Fitting an antibody to an OmpR/PhoB-type domain

This site asks a binder to cover nonpolar side chains while accommodating the charges scattered among them. It belongs to an OmpR/PhoB-type domain-containing protein from Colwellia, where tryptophan, leucine, isoleucine and proline share a surface with aspartate and lysine. Burying nonpolar surface is generally favorable, but a polar group that loses its water needs a new partner.

The target sequence is: MLISDKIIIADVEIFPGSREVYCCNRLVTLTGLEFNLLWLLMSDFPQLVTRESIAEHIFKRSLVESNRSINMHISAIRKKLLVNTDKSRIKTFRGEGYVF

The starting antibody Fv is: VH: QITLKESGPTLVKPTQTLTLTCTVSGFDLTFYAVHWIRQPPGKALEWLGVIRTFGNTSYNAAFMSRLTITKDNSKNQVVLTMNNMDPVDTATYYCARASFSYQPLDYWGQGTLVTVSS VL: DIQMTQSPSSLSASVGDRVTITCKASQDIYKSLAWYQQKPGKAPKLLIYDASSRETGVPDRFSGSGYGTDFTFTISSLQPEDIATYFCQQGFYAQWTFGQGTKLEIK

Computed backbone of the complex, before any changes:
Amino acid sequence: MLISDKIIIADVEIFPGSREVYCCNRLVTLTGLEFNLLWLLMSDFPQLVTRESIAEHIFKRSLVESNRSINMHISAIRKKLLVNTDKSRIKTFRGEGYVF
Amino acid sequence: QITLKESGPTLVKPTQTLTLTCTVSGFDLTFYAVHWIRQPPGKALEWLGVIRTFGNTSYNAAFMSRLTITKDNSKNQVVLTMNNMDPVDTATYYCARASFSYQPLDYWGQGTLVTVSS
Amino acid sequence: DIQMTQSPSSLSASVGDRVTITCKASQDIYKSLAWYQQKPGKAPKLLIYDASSRETGVPDRFSGSGYGTDFTFTISSLQPEDIATYFCQQGFYAQWTFGQGTKLEIK
């Protein structure tokens, strides 16, 4: 994989090789787990990613142990991706998961 | 050079479990999803399932009760396991890589014909 | 499941002809449609992704168009090496589906 390889959905670009994210052409600083969670959501676009899948593959723990961490990381990613508006990039399916 | 190669048995008896290995080269399984597709002789392509970068999977609902896809990133291997084989499962089986940015299958293995018969 | 219906199922044309194949999705798949070429005894080869984008190295006589449910694949001037079966494939939903294929032959 080239370091310049990227996934682009709307105004969000993710570069897994360099571990960078841009929203509206501005660099977005994410923690390691926030980055991996965003990468999972974007790579599975347009499909729903279940909370169980996030717990297993991002947090490597049971869903019960991961529930608060999932909520916190999704909230942090949303906040960091917002640009000037109420526009959300991540849709919640309550009790099930998320779609980018 | 990007390559995928399917390997495993070419003849399986009814009720037995099929195990196929896709060995990849020229790309890193930590960054690319790999799909399994089959094609019965003279028939259409049929999607079986995918294993994605984090090890998360999705399966064709028609097969999900007997189908498992796993991988070992360090060995460059993706493994298809399909239980309870039947003569209707006779097909050429392909592994293929999803394009990084747009998802359709940009590189395919040559395929391996698996015959299910007594 | 999303059903992908190709028309026609088979087609015979002369070298130099313009060839058109259609693909209809049973639900809105937006632009998430790919076209593959499969020559006898070989694996499919990706030609078009995102309905209209040509994969690297694919000749410009191959093109695609469409959005939503109705998609068209065109060979502007048929060449002898274009004898193959052509498949469309939707990638919008998790349950990927292929069209049944269109077998193209030269008269």

Every structure here is a prediction, and every outcome is inferred from those predictions without any measurement. H: and L: mark the antibody's heavy and light chains, and target residues have no prefix. Numbering runs sequentially along each chain.

At the start, H:F54 in CDR-H2 lies against the helical residues N36, W39, L40 and I58, while H:R52 and H:N56 engage D44. H:F31 in CDR-H1 covers M1, P16 and W39. CDR-H3 meets the target's N-terminal stretch, and CDR-L3 meets the loop at P46 and Q47. This design is the first reference, and any candidate that outranks the reference replaces it.

The first candidate combines H:T53V with L:A94L, and it ranks higher. In CDR-H2, H:T53 only grazes S43, whereas valine rests against W39. Replacing a hydroxyl with a methyl plausibly suits that aromatic neighbor. In CDR-L3, leucine keeps alanine's contact with Q47. The pair comes out ahead despite losing hydrogen bonds from H:R52 to Q47 and from H:Q103 to the S43 backbone, and both changes are kept.

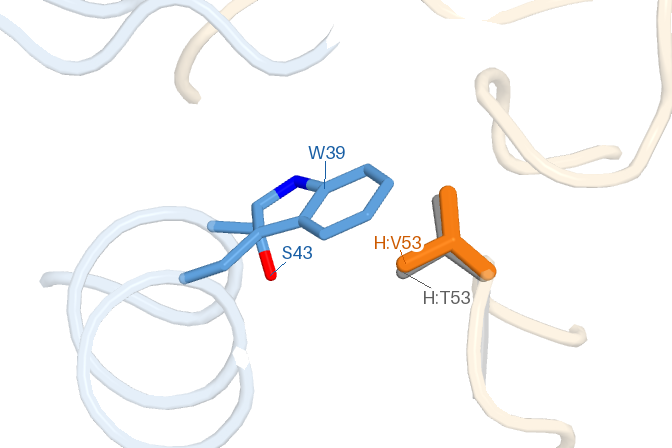
H:T53V is shown with W39 and S43, with the old side chain gray, the new one orange and target residues blue. These views use one predicted model apiece and draw its polar contacts as dashes; the discussion ignores those that don't recur across predictions.

With H:N56I and H:Y102D, the design ranks far lower. In the reference, H:N56 hydrogen-bonds to D44 and leans on H57, while H:Y102 in CDR-H3 contacts F45. The candidate cannot be placed reliably, so its contacts are unknown. Still, isoleucine's side chain cannot form that hydrogen bond, and aspartate seems a poor partner for a phenyl ring. Neither change is kept.

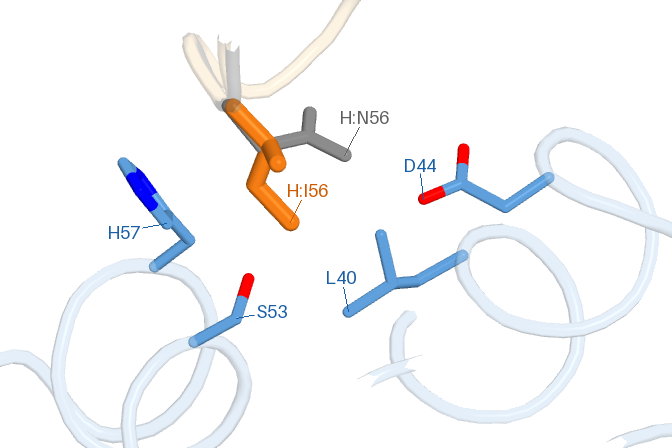
H:N56I is laid onto the earlier design's pose, beside L40, D44, S53 and H57.

Pairing H:F100L with L:F92W is expected to help. In CDR-H3, the smaller leucine retains M1, D5 and I7 but lets go of K6 and P16. In CDR-L3, tryptophan reaches F45 as well as P46, presumably because its broader ring covers more of the loop. The H:Q103 hydrogen bond to the S43 backbone also returns. Either change could account for the gain, and both enter the reference.

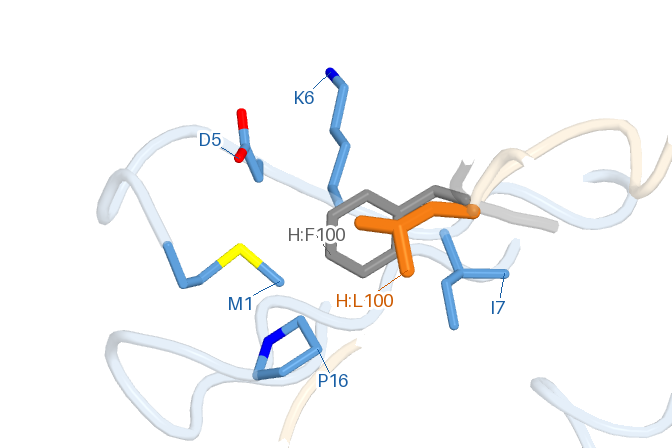
H:F100L is shown with M1, D5, K6, I7 and P16.

The candidate carrying H:N56V and L:Y93N ranks lower. Valine still touches H57 but gives up the hydrogen bond to D44, and the backbone hydrogen bond from H:F54 to H57 disappears too. Position L:93 in CDR-L3 only brushes Q47 with either side chain. The lost polar contacts in CDR-H2 offer the likelier explanation, and the reference stands.

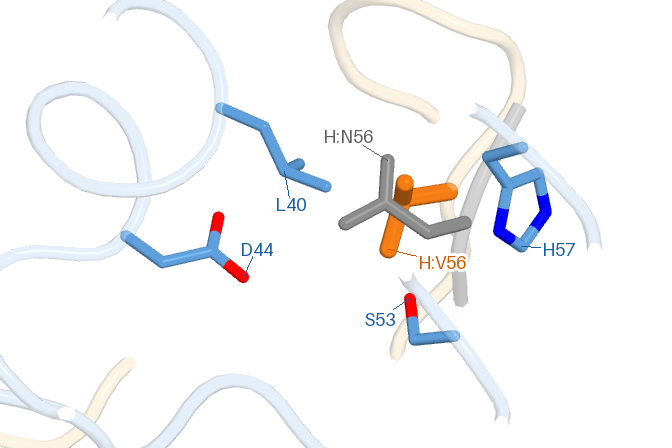
H:N56V is shown with L40, D44, S53 and H57.

H:F31Y and H:D106E together leave the ranking about level. Tyrosine covers M1, P16 and W39 just as phenylalanine does, suggesting room for its hydroxyl. Neither acid at H:106 in CDR-H3 makes lasting contact with the target. H:Q103 loses its bond to the S43 backbone without an evident net cost. The changes are not adopted.

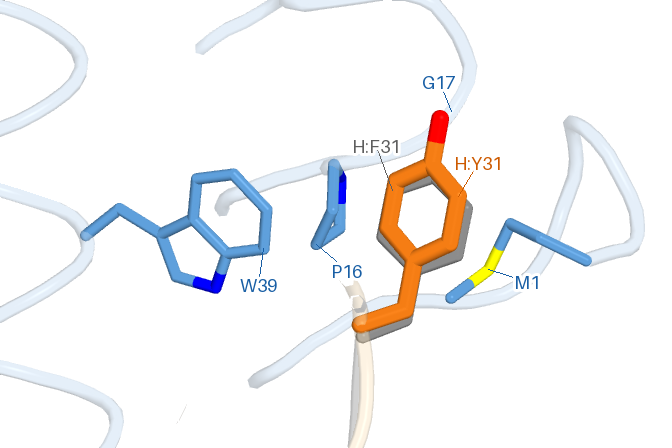
H:F31Y appears beside M1, P16, G17 and W39.

Next come H:T30I and H:G55Y, which rank about the same as the reference. Before and after, H:30 in CDR-H1 merely skims W39, and H:55 in CDR-H2 skims H57. Even a large added ring finds no substantial contact, which suggests that these positions lie at the rim. The reference stays unchanged.

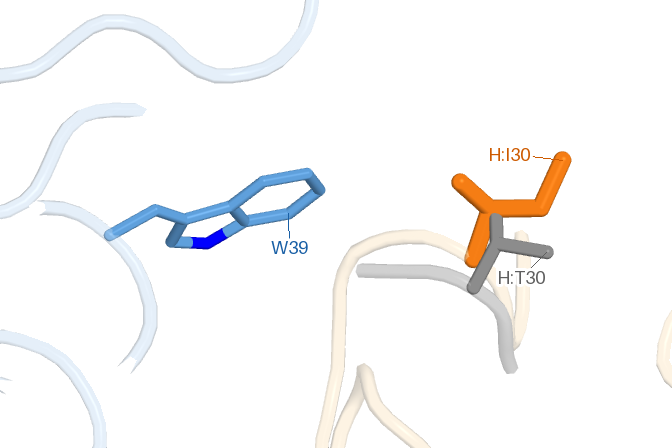
H:T30I is shown with W39.

H:F31D with H:Q103N is expected to hurt badly. No dependable pose emerges, so only the old contacts can guide us. Aspartate would put a charge where H:F31 covers the largely nonpolar M1, P16 and W39, probably at a high cost in lost hydration. Asparagine, being shorter than H:Q103 in CDR-H3, might also fall short of the S43 backbone. Both are dropped.

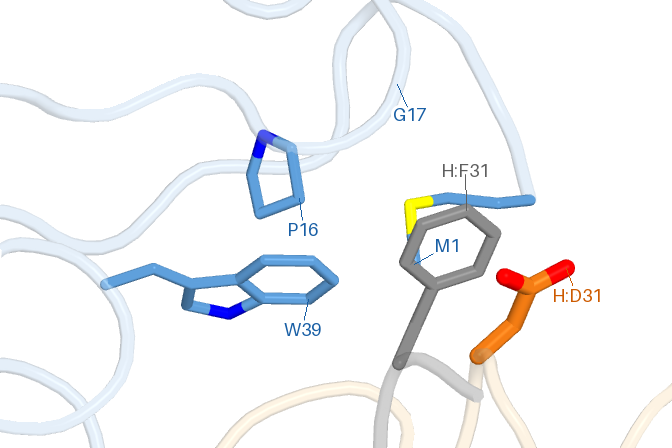
H:F31D is shown with M1, P16, G17 and W39.

A candidate with H:F54M and H:S101V ranks far lower and is set aside. Its position on the target is uncertain. In the reference, H:F54 spans N36, W39, L40 and I58 and makes a backbone hydrogen bond to H57, while H:S101 in CDR-H3 lightly touches K6, I7 and I8. Flexible methionine may fill the helical patch less well than a flat ring, though branched valine could also disturb CDR-H3.

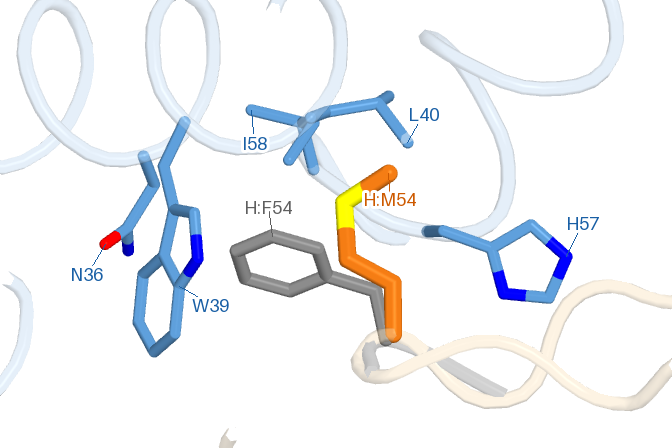
H:F54M is laid onto the earlier design's pose, among N36, W39, L40, H57 and I58.

Making H:R52I and H:G55S, both in CDR-H2, sends the ranking far lower. The prediction settles on no trustworthy arrangement. H:R52 normally lies against D44 and forms a salt bridge with it, which isoleucine cannot do. That loss is the natural suspect, since H:G55 hardly touches H57, although replacing glycine can alter a loop's shape. Neither change goes forward.

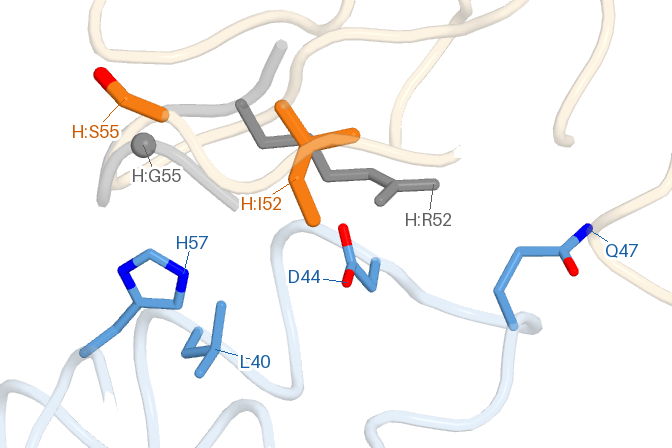
H:R52I and H:G55S are shown with L40, D44, Q47 and H57.

The combination of H:D28R and H:L100W is expected to hurt considerably. In CDR-H1, arginine loses the faint contact that H:D28 has with M1. Tryptophan sits on K6 and I7, where leucine meets M1, D5 and I7, and H:F31 also parts from M1. The bulky ring may be upsetting the fit around the N-terminus. The reference is retained.

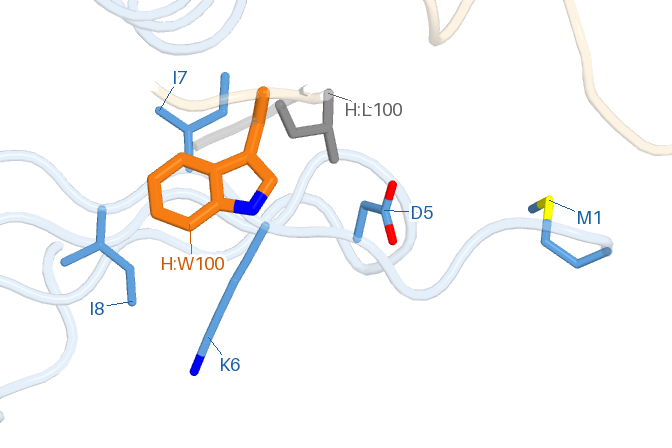
H:L100W appears with M1, D5, K6, I7 and I8.

H:F31L plus H:R52Q ranks lower. Leucine holds on to P16 and W39 but no longer reaches M1. Glutamine stays against D44, with a hydrogen bond in place of the salt bridge. Each preserves part of the original chemistry, which may explain why the setback is milder than for candidates containing H:F31D or H:R52I. The pair is discarded.

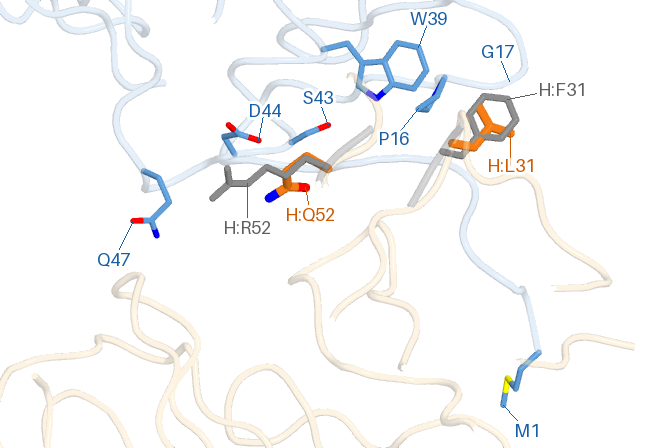
H:F31L and H:R52Q are shown with M1, P16, G17, W39, S43, D44 and Q47.

When H:L100W is joined by H:S101Q, the candidate ranks far lower and is not kept. The new contacts look attractive: tryptophan covers D5, K6, I7 and P16, though not M1, and glutamine replaces serine's light touch with packing on I8 and a hydrogen bond to its backbone. However, the reference's hydrogen bonds from H:Y32 to D5 and from H:Q103 to S43 vanish. Both candidates with H:W100 fare poorly, suggesting excess bulk, although neither tests it alone.

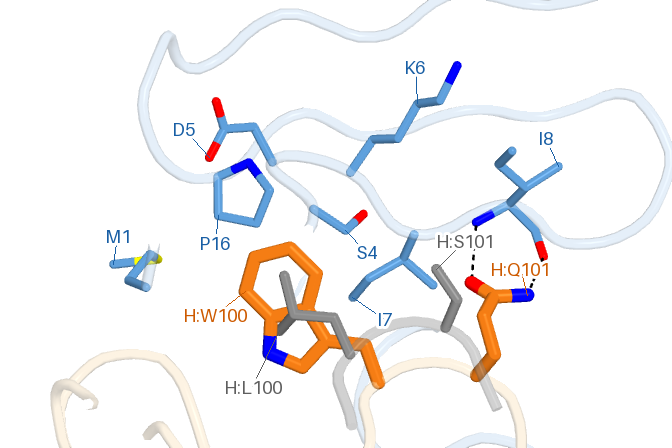
H:L100W and H:S101Q are shown with M1, S4, D5, K6, I7, I8 and P16.

Introducing H:T30Q and L:L94Q is expected to hurt. Position H:30 still only grazes W39. L:L94 has just a marginal contact with Q47 in this reference, and glutamine is similarly marginal at Q47 and L48. These contacts do not explain the decline, and both changes are left behind.

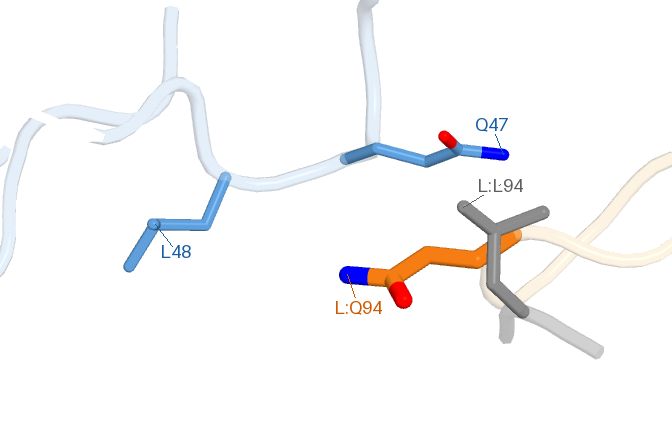
L:L94Q is shown with Q47 and L48.

H:T30I accompanied by H:P104A ranks higher. Isoleucine skims W39 as threonine does, and neither residue at H:104 in CDR-H3 steadily touches the target. Next door, H:Q103 trades its bond to the S43 backbone for packing against P46. Removing proline may let the loop settle differently. The level result for H:T30I with H:G55Y fits that reading but does not prove it. Both changes join the reference.

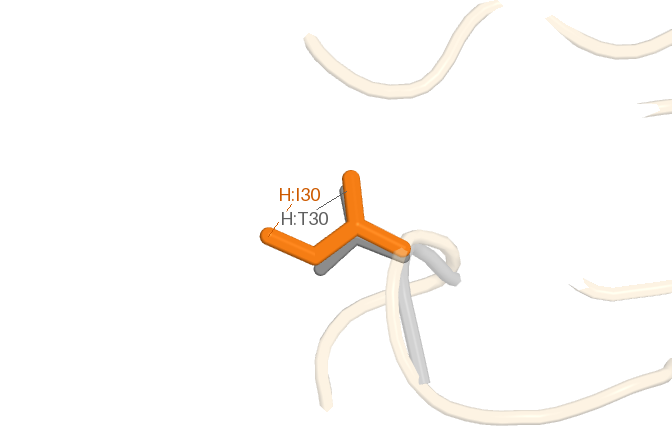
H:T30I is shown with no target residue close enough to be drawn.

With H:G55T and H:S101P, the candidate ranks lower. In the new reference, H:S101 hydrogen-bonds to the backbone of K6 and I8. Proline, which has neither a hydroxyl nor a backbone NH, rests on I7 instead, and H:L100 loses its contact with K6. Threonine at H:55 remains as peripheral to H57 as glycine, so the missing hydrogen bonds seem the likelier cause. The reference holds.

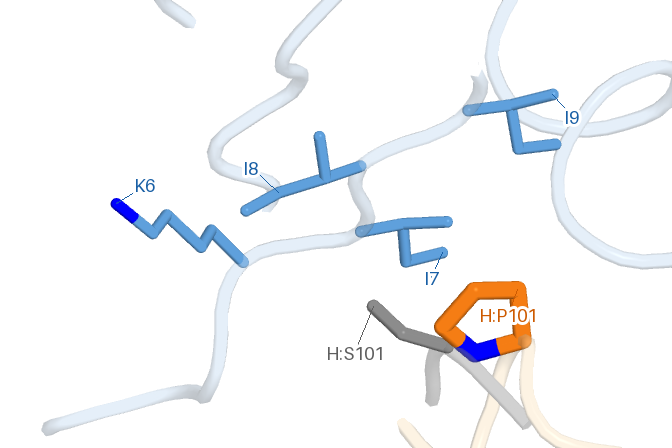
H:S101P appears beside K6, I7, I8 and I9.

Together, H:N56D and H:L100I are expected to hurt. Aspartate keeps the H57 contact but replaces a hydrogen bond to D44 with a nearby like charge, which probably repels it. Isoleucine adds M1 and P16 to leucine's current D5 and K6 contacts, and H:Y32 gains M1. Meanwhile, H:F31 leaves G17, H:F54 stops packing against H57, and H:S101 loses its bond to I8. Neither change is retained.

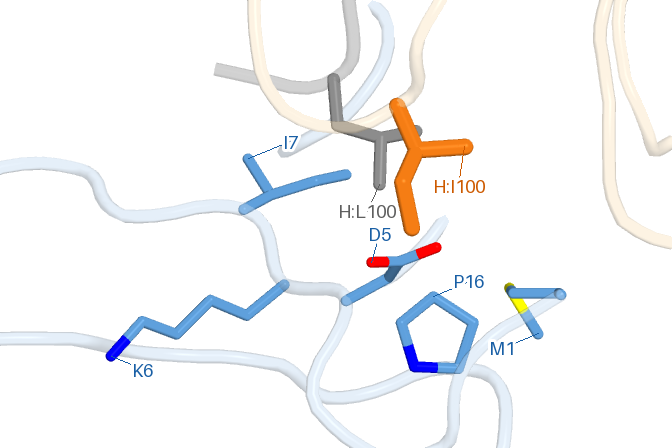
H:L100I is shown with M1, D5, K6, I7 and P16.

The best design therefore carries H:T30I, H:T53V, H:F100L, H:P104A, L:F92W and L:A94L. It ranks far higher than the start, and its interface is predicted with confidence.

Its sequence is: VH: QITLKESGPTLVKPTQTLTLTCTVSGFDLIFYAVHWIRQPPGKALEWLGVIRVFGNTSYNAAFMSRLTITKDNSKNQVVLTMNNMDPVDTATYYCARASLSYQALDYWGQGTLVTVSS VL: DIQMTQSPSSLSASVGDRVTITCKASQDIYKSLAWYQQKPGKAPKLLIYDASSRETGVPDRFSGSGYGTDFTFTISSLQPEDIATYFCQQGWYLQWTFGQGTKLEIK

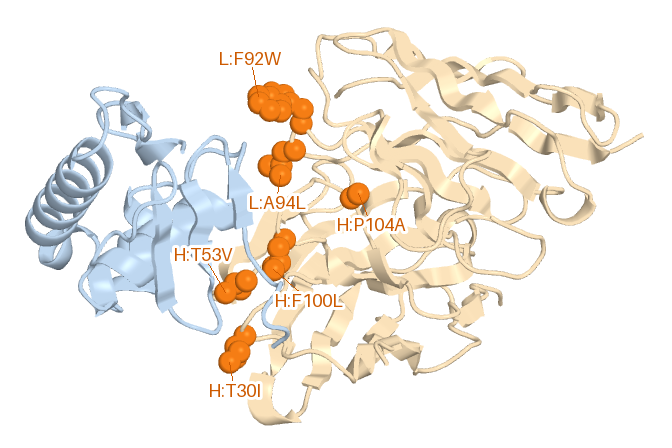
The whole final complex shows the target in pale blue and the binder in pale orange, with side chains that differ from the start as orange spheres.

For this target, the predictions favor nonpolar cover around W39: phenylalanine at H:54 across the helical patch, valine at H:53, and phenylalanine or tyrosine at H:31 reaching toward P16. They favor answering D44 with a positive charge from H:R52 and a neutral hydrogen bond donor at H:N56. Along the N-terminal stretch, they prefer a medium-sized leucine at H:100, with H:S101 bonding to the target backbone and H:Y32 to D5. The loop from F45 to Q47 is covered by L:W92, L:L94 and H:Q103.

The same predictions argue against aspartate at H:31 or H:56, aliphatic replacements for the partners of D44, methionine at H:54, tryptophan at H:100, and valine, glutamine or proline at H:101. Because the changes come in pairs, each preference is an inference. Overall, the favored binder covers the nonpolar patches without crowding them and keeps polar partners for D44 and the exposed backbone.